Student: The target is a DUF1330 domain-containing protein from Sphingomonadaceae: MKTMLRAGLMAAALTCAAPLLAQTYPADPGDFTDVSMIKVLPGGDTAYTQFLATEWKKQQEFAKSQGWIKSYKVMSNLYPREGEPDLYLMVTYADMPNAQAAMKQRDAYLAWQKKSLQTLDQESGDRGKFRTLVGSMLWGEVILK
The starting antibody Fv, numbered sequentially along each chain, is: VH: QVQLQESGPGLVKPSETLSLTCTVSGFIDVFDVVHWVRQAPGKGLEWLGVIAVIGFTDYNTPFTSRLTISVDTSKNQFSLKLSSVTAADTAVYYCARRGLGGLIHWGQGTLVTVSS VL: EIVLTQSPDFQSVTPKEKVTITCRASQSVRRDLHWYQQKPDQSPKLLIKHASTLMSGIPSRFSGSGSGTDFTLTINSLEAEDAATYYCQQSYEPPFTFGQGTKLEIK

Folding the sequences together gives this model.
Amino acid sequence: MKTMLRAGLMAAALTCAAPLLAQTYPADPGDFTDVSMIKVLPGGDTAYTQFLATEWKKQQEFAKSQGWIKSYKVMSNLYPREGEPDLYLMVTYADMPNAQAAMKQRDAYLAWQKKSLQTLDQESGDRGKFRTLVGSMLWGEVILK
Amino acid sequence: QVQLQESGPGLVKPSETLSLTCTVSGFIDVFDVVHWVRQAPGKGLEWLGVIAVIGFTDYNTPFTSRLTISVDTSKNQFSLKLSSVTAADTAVYYCARRGLGGLIHWGQGTLVTVSS
Amino acid sequence: EIVLTQSPDFQSVTPKEKVTITCRASQSVRRDLHWYQQKPDQSPKLLIKHASTLMSGIPSRFSGSGSGTDFTLTINSLEAEDAATYYCQQSYEPPFTFGQGTKLEIK
Repeated sequence: MKTMLRAGLMAAALTCAAPLLAQTYPADPGDFTDVSMIKVLPGGDTAYTQFLATEWKKQQEFAKSQGWIKSYKVMSNLYPREGEPDLYLMVTYADMPNAQAAMKQRDAYLAWQKKSLQTLDQESGDRGKFRTLVGSMLWGEVILK
Repeated sequence: QVQLQESGPGLVKPSETLSLTCTVSGFIDVFDVVHWVRQAPGKGLEWLGVIAVIGFTDYNTPFTSRLTISVDTSKNQFSLKLSSVTAADTAVYYCARRGLGGLIHWGQGTLVTVSS
Repeated sequence: EIVLTQSPDFQSVTPKEKVTITCRASQSVRRDLHWYQQKPDQSPKLLIKHASTLMSGIPSRFSGSGSGTDFTLTINSLEAEDAATYYCQQSYEPPFTFGQGTKLEIK
């Protein structure tokens, strides 16, 4: 089960001093993006799209208002092959939280939702009538120079 | 329930432009993809092209210079224009919508005859 | 462009017999091969998607198999209502080509 407050993804911090000289590599690291891969079940189009446009969007707007994420987007796979997801739900982090910050974010989210984790887990499971979570990924942007 | 209906003039003169619309009952979603397929009398199915509602189009190679596919979401309509027609363009023309969940709905087709 | 070649072009078949139609792709389409049925003056009807997945409401006498370049549609006990033209189509990469069709008739 995937929630907006996924724990356990931490960016490795650079721990060594970089030299003052210009970087010679052709690319720099960028932001981290969480990607949920969704397969929409036959007949689930309208119900799932409505969920994304209302509840999912509302959750992301709250996270953005708190400074937890920079942005979110929904990407459609225009020519899905067998086994490929139909949608990618993408959330780009502002900063990767440490454990203490992550706990505070989780508590603030639950207070905003006014629901228990068990209830949120159940609601995510109930959406199984409309879609399958095919998997998830964490992407790191690569900025070409 | 999604239904599609093709419409257009049944007869088009050679060298003119064939114009068709495909009207969708219900909602056109930004995730929708619509294909155009034709079938000459007594012949097989020929894929013409596709439009994603977000604006991307792709055309079968023989048609790239003559074919335009477009969408007007405010009217729930998809359009096909085929320029410089000849008798070889006489066919039943279909639109087919594939929704986000992979279900495909075909229109009933409309016959277009290219004749003087 | 991926060319799909069906065999046979035409077949006259006795009711209750098994019918096999093949579709060969000019390059691999993995399992992104679909089968349509078209009766006279009707729109095509999707029978099987992704080589072997039977669509809802399609009789179980229809089945599909194959992957890569070689695909088969099977009708295990032909019914009179199955007289139609059958097309394969690939959705692996555009243009999303059709096979030339296989016409089945009842003897």

Tutor: All structures and binding outcomes here are computed predictions, not measurements.

Student: Is the HC p.Ile28Leu + p.Gly101His variant a stronger binder?

Tutor: No, it is predicted to bind about as well, so the start remains the incumbent. HC His101 keeps glycine's backbone hydrogen bond to target Asp45, adds a side-chain bond to it, and rests against target Val40 and Pro42. HC 28 has no steady contact either way, and HC Leu103 loses target Pro42.

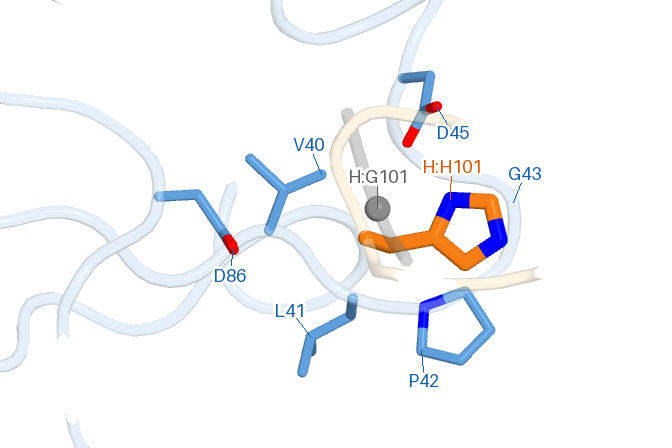
HC p.Gly101His near target Val40, Pro42 and Asp45, with the old residue gray, the new orange and the target blue. Throughout, dashed lines are the polar contacts of just the one model drawn; some don't hold up in repeat predictions, and the text doesn't count them.

Student: Is HC p.Asp29Leu + p.Arg98Trp + p.Leu100Ile harmful or helpful to the complex?

Tutor: Very harmful, the model predicts, and no reliable pose emerges. In the incumbent, HC Asp29 hydrogen-bonds to target Thr49, HC Arg98 bonds to target Leu78's backbone, and HC Leu100 sits against target Val40 and Leu87. The replacements may disrupt both bonding and fit.

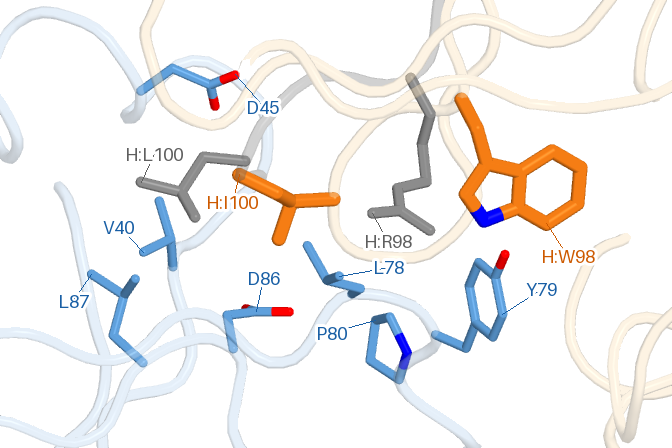
HC p.Leu100Ile + p.Arg98Trp laid onto the incumbent's pose, near target Val40, Leu78 and Leu87.

Student: How does HC p.Ala52Tyr + p.Gly101Gln change affinity?

Tutor: Predicted affinity falls sharply, with no dependable pose. Little HC Ala52 lies against target Leu78, where tyrosine may not fit, but glutamine beside target Asp45 could also contribute.

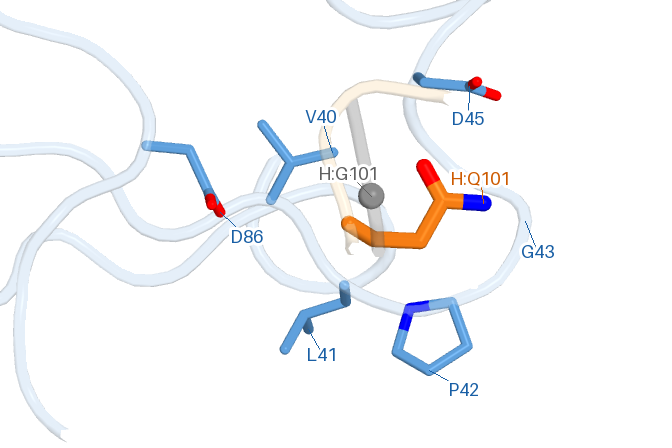
HC p.Gly101Gln near target Val40, Pro42 and Asp45.

Student: Is binding better after HC p.Arg98Ile + LC p.Asp32Ile + LC p.Tyr92Asp, or not?

Tutor: It is predicted to be far worse, and the pose is uncertain. Isoleucine side chains cannot reproduce the hydrogen bonds from HC Arg98 and LC Asp32 to the target backbone at Leu78 and Glu82. LC 92 also loses the ring that lies against target Arg81.

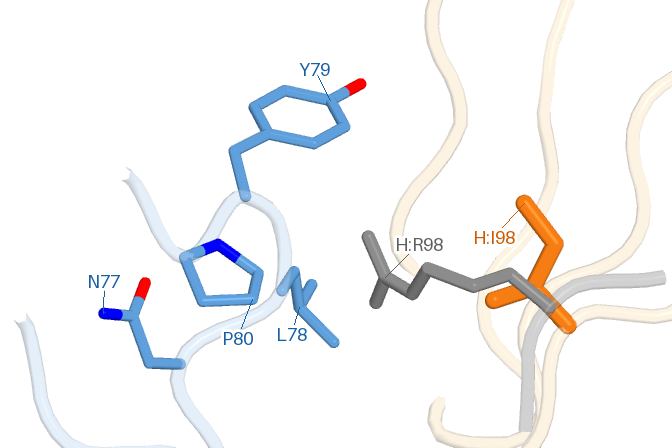
HC p.Arg98Ile near target Leu78 and Pro80.

Student: Rate HC p.Leu103Val + LC p.Pro94Ile as a modification to binding.

Tutor: Most likely neutral, by prediction, so the incumbent stays. Both new hydrophobic side chains keep the old partners: target Pro42 for HC 103 and target Tyr79 for LC 94.

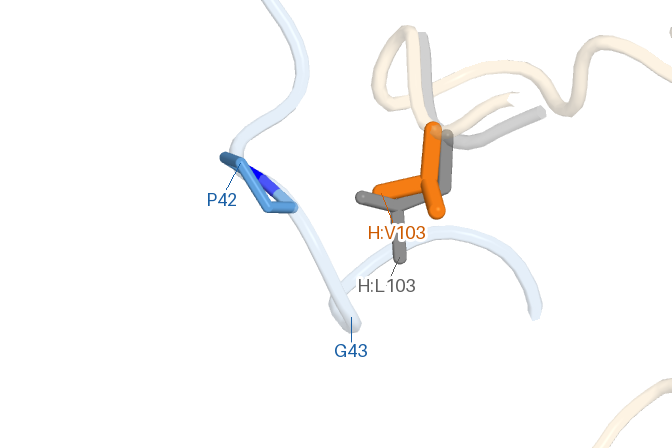
HC p.Leu103Val near target Pro42 and Gly43.

Student: What is the expected effect of HC p.Phe27Asp + p.Asp29Asn + p.Gly101His?

Tutor: It is expected to enhance binding and becomes the incumbent. HC His101 adds a side-chain hydrogen bond to target Asp45 and covers target Val40, Leu41 and Pro42, which glycine cannot do. HC Asn29 keeps the bond to target Thr49 without a charge, while HC 27 still has no steady contact. The earlier histidine variant is neutral, so the accompanying replacements probably matter.

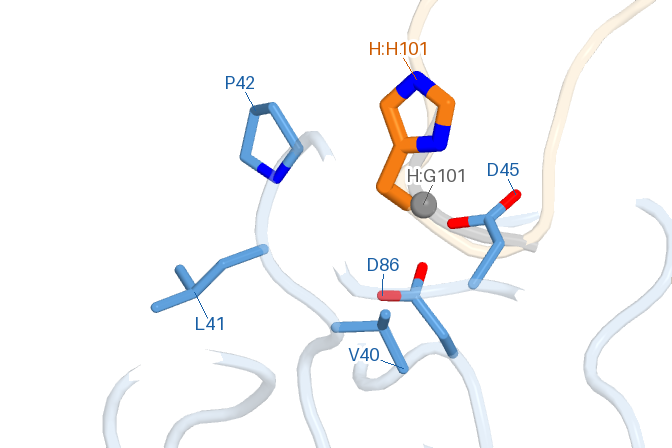
HC p.Gly101His near target Val40, Leu41, Pro42 and Asp45.

Student: Is the HC p.Arg98Trp + HC p.Leu100Tyr + LC p.Asp32Arg variant a stronger binder?

Tutor: No, it is predicted to be much weaker, without a trustworthy pose. The large rings may fit poorly where HC Arg98 meets target Leu78 and HC Leu100 meets target Val40. Arginine at LC 32 may repel target Arg81, which the aspartate touches.

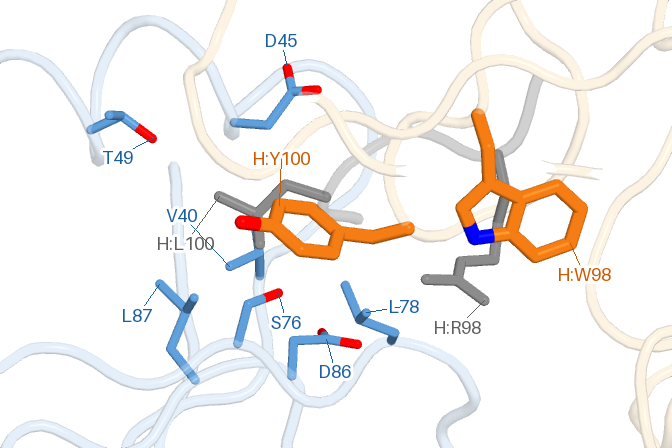
HC p.Leu100Tyr + p.Arg98Trp near target Val40, Asp45, Leu78 and Leu87.

Student: Is HC p.Phe56Tyr + LC p.Pro94Leu harmful or helpful?

Tutor: Harmful, in the prediction. The two positions still touch target Leu78 and Tyr79 respectively, but HC Asp58 loses its hydrogen bond to target Tyr79, HC Arg98 leaves target Pro80, and HC His101 leaves target Leu41. Added bulk may shift the interface.

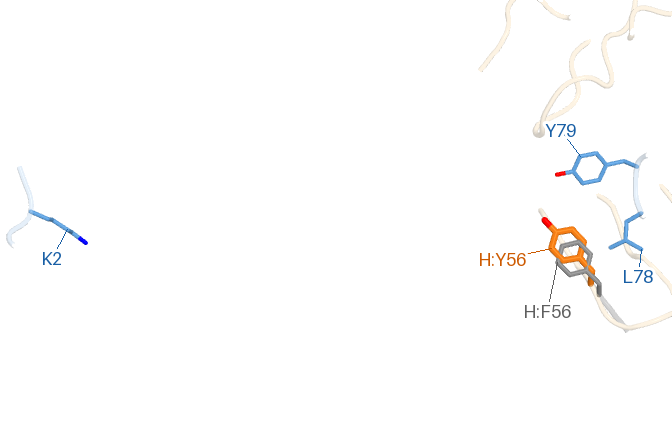
HC p.Phe56Tyr near target Leu78 and Tyr79.

Student: How does HC p.Val50Ala + p.Arg98Gln + p.Gly99Asn change affinity?

Tutor: It lowers predicted affinity. HC Gln98 loses arginine's hold on target Leu78 and Pro80, and HC Ala50 only grazes target Tyr79, so both may be too short. HC 99 stays marginal to target Asp45.

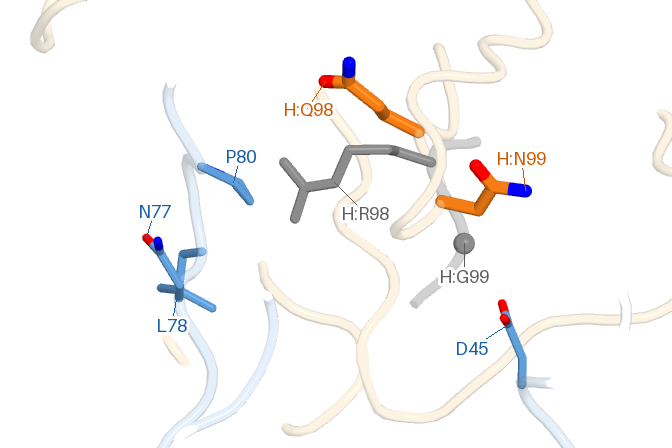
HC p.Arg98Gln + p.Gly99Asn near target Asp45, Leu78 and Pro80.

Student: Is binding better after HC p.Val50Ala + HC p.Ile54Val + LC p.Tyr92Glu, or not?

Tutor: Modelled binding is far worse. LC Glu92 gains a salt bridge to target Arg81, but the smaller HC side chains retreat from target Tyr79 and Leu78, and HC Asn29 loses its bond to target Thr49. The charge pair apparently cannot compensate.

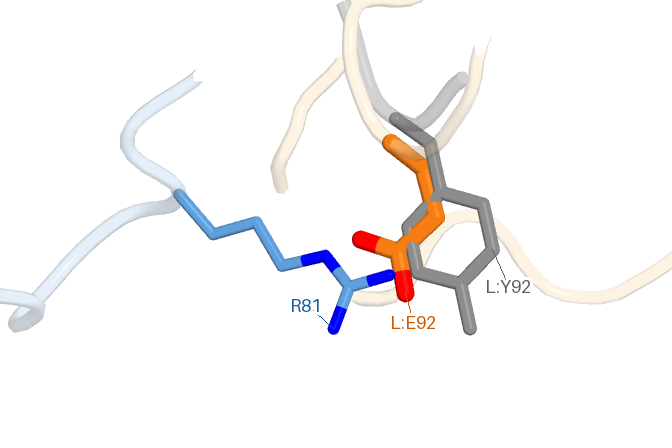
LC p.Tyr92Glu near target Arg81.

Student: Rate HC p.Gly99Leu + LC p.Phe96Tyr as a modification to binding.

Tutor: Beneficial, the model predicts, and this becomes the incumbent. LC 96 keeps an aromatic ring against target Tyr79, and HC 99 still just brushes target Asp45. The contacts do not explain the gain.

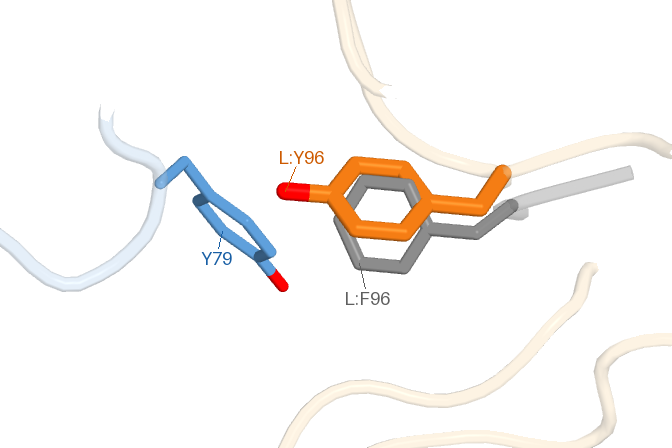
LC p.Phe96Tyr near target Tyr79.

Student: What is the expected effect of HC p.Ile28Leu + p.Ile54Leu + p.Leu103Ser?

Tutor: It is expected to enhance binding, and all three carry forward. None of the new residues steadily touches the target, and HC 54 gives up a faint contact with target Leu78, so the reason is unclear.

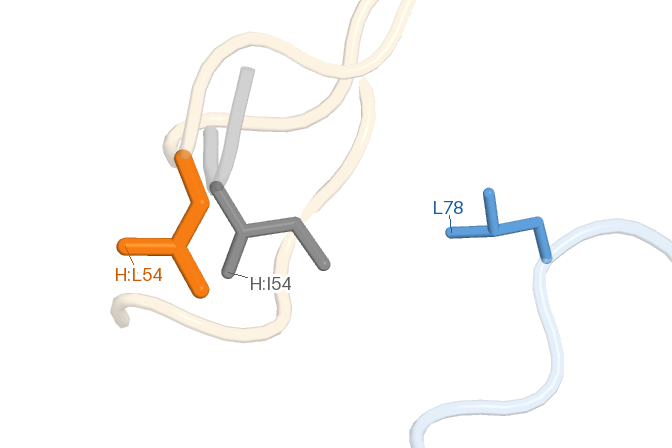
HC p.Ile54Leu near target Leu78.

Student: Is the LC p.Asp32Asn + p.Tyr92Asp + p.Tyr96Phe variant a stronger binder?

Tutor: No, predicted binding is about the same, and the incumbent stays. LC Asn32 preserves the bond to target Glu82's backbone. LC Asp92 keeps its backbone bond to target Arg81 and trades packing for a salt bridge, while LC Phe96 still meets target Tyr79.

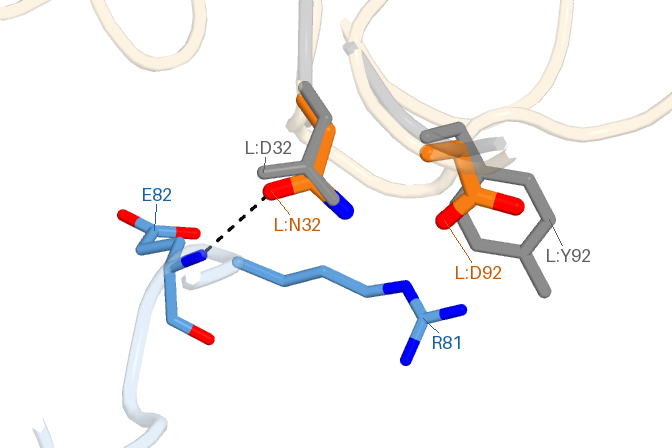
LC p.Asp32Asn + p.Tyr92Asp near target Arg81 and Glu82.

Student: Is HC p.Phe31Ile + HC p.His101Tyr + LC p.Asp32Tyr harmful or helpful?

Tutor: It is predicted to be very harmful, with no settled pose. HC Phe31 spans target Thr49, Leu52, Val74, Ser76 and Leu87, a largely hydrophobic patch that isoleucine may underfill. The tyrosines may be too large to preserve the bonds to target Asp45 and Glu82.

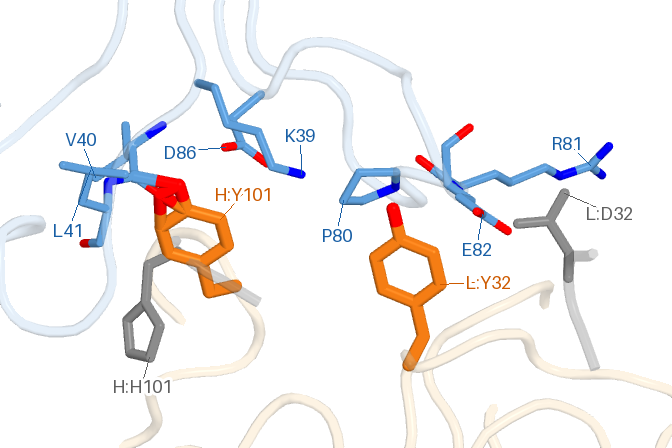
HC p.His101Tyr + LC p.Asp32Tyr near target Val40, Leu41, Arg81 and Glu82.

Student: How does HC p.Ala52Ile + HC p.Phe56Tyr + LC p.Glu93Arg change affinity?

Tutor: It greatly lowers computed affinity. HC Ile52 meets target Leu78 more fully than alanine, HC Tyr56 keeps that same partner, and LC 93 loses a glancing contact with target Arg81. These changes hardly explain the drop, though repulsion between the arginines is possible.

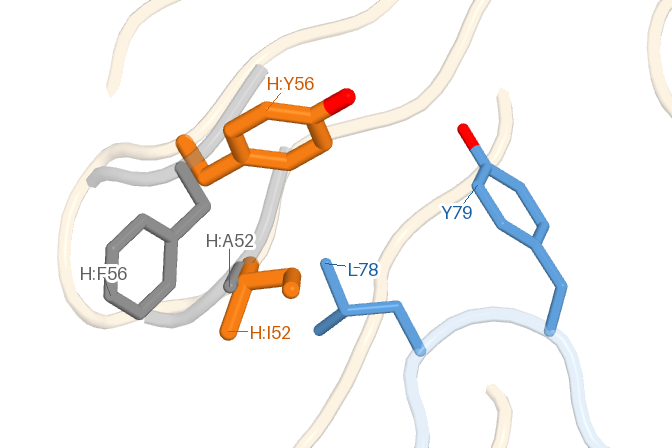
HC p.Phe56Tyr + p.Ala52Ile near target Leu78 and Tyr79.

Student: Which design is best overall?

Tutor: The incumbent, predicted to bind far better than the start. It carries HC p.Phe27Asp + p.Ile28Leu + p.Asp29Asn + p.Ile54Leu + p.Gly99Leu + p.Gly101His + p.Leu103Ser and LC p.Phe96Tyr: VH: QVQLQESGPGLVKPSETLSLTCTVSGDLNVFDVVHWVRQAPGKGLEWLGVIAVLGFTDYNTPFTSRLTISVDTSKNQFSLKLSSVTAADTAVYYCARRLLHGSIHWGQGTLVTVSS VL: EIVLTQSPDFQSVTPKEKVTITCRASQSVRRDLHWYQQKPDQSPKLLIKHASTLMSGIPSRFSGSGSGTDFTLTINSLEAEDAATYYCQQSYEPPYTFGQGTKLEIK

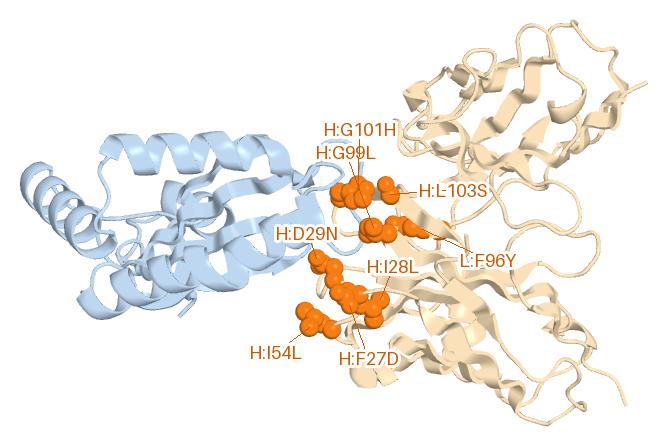
The final complex, with the target pale blue, the binder pale orange and side chains that differ from the start as orange spheres.

Student: What does this target want from a binder?

Tutor: The predictions favor hydrophobic HC Phe31 and Leu100 around target Leu87, with hydrogen bonds from HC His101 and Asn29 to target Asp45 and Thr49. Along the target's Leu78 to Glu82 loop, they favor long HC Arg98 and a compact Asp or Asn at LC 32 to bond with the backbone. HC Val50, HC Asp58 and an aromatic LC 96 surround target Tyr79, HC Phe56 covers target Leu78, LC 92 holds target Arg81, and LC Arg31 pairs with target Glu82.

They disfavor variants that replace HC Arg98, shrink HC Val50, enlarge HC Ala52 or Phe56, or put bulky residues at LC 32. Every variant combines replacements, so each single-position preference remains an inference.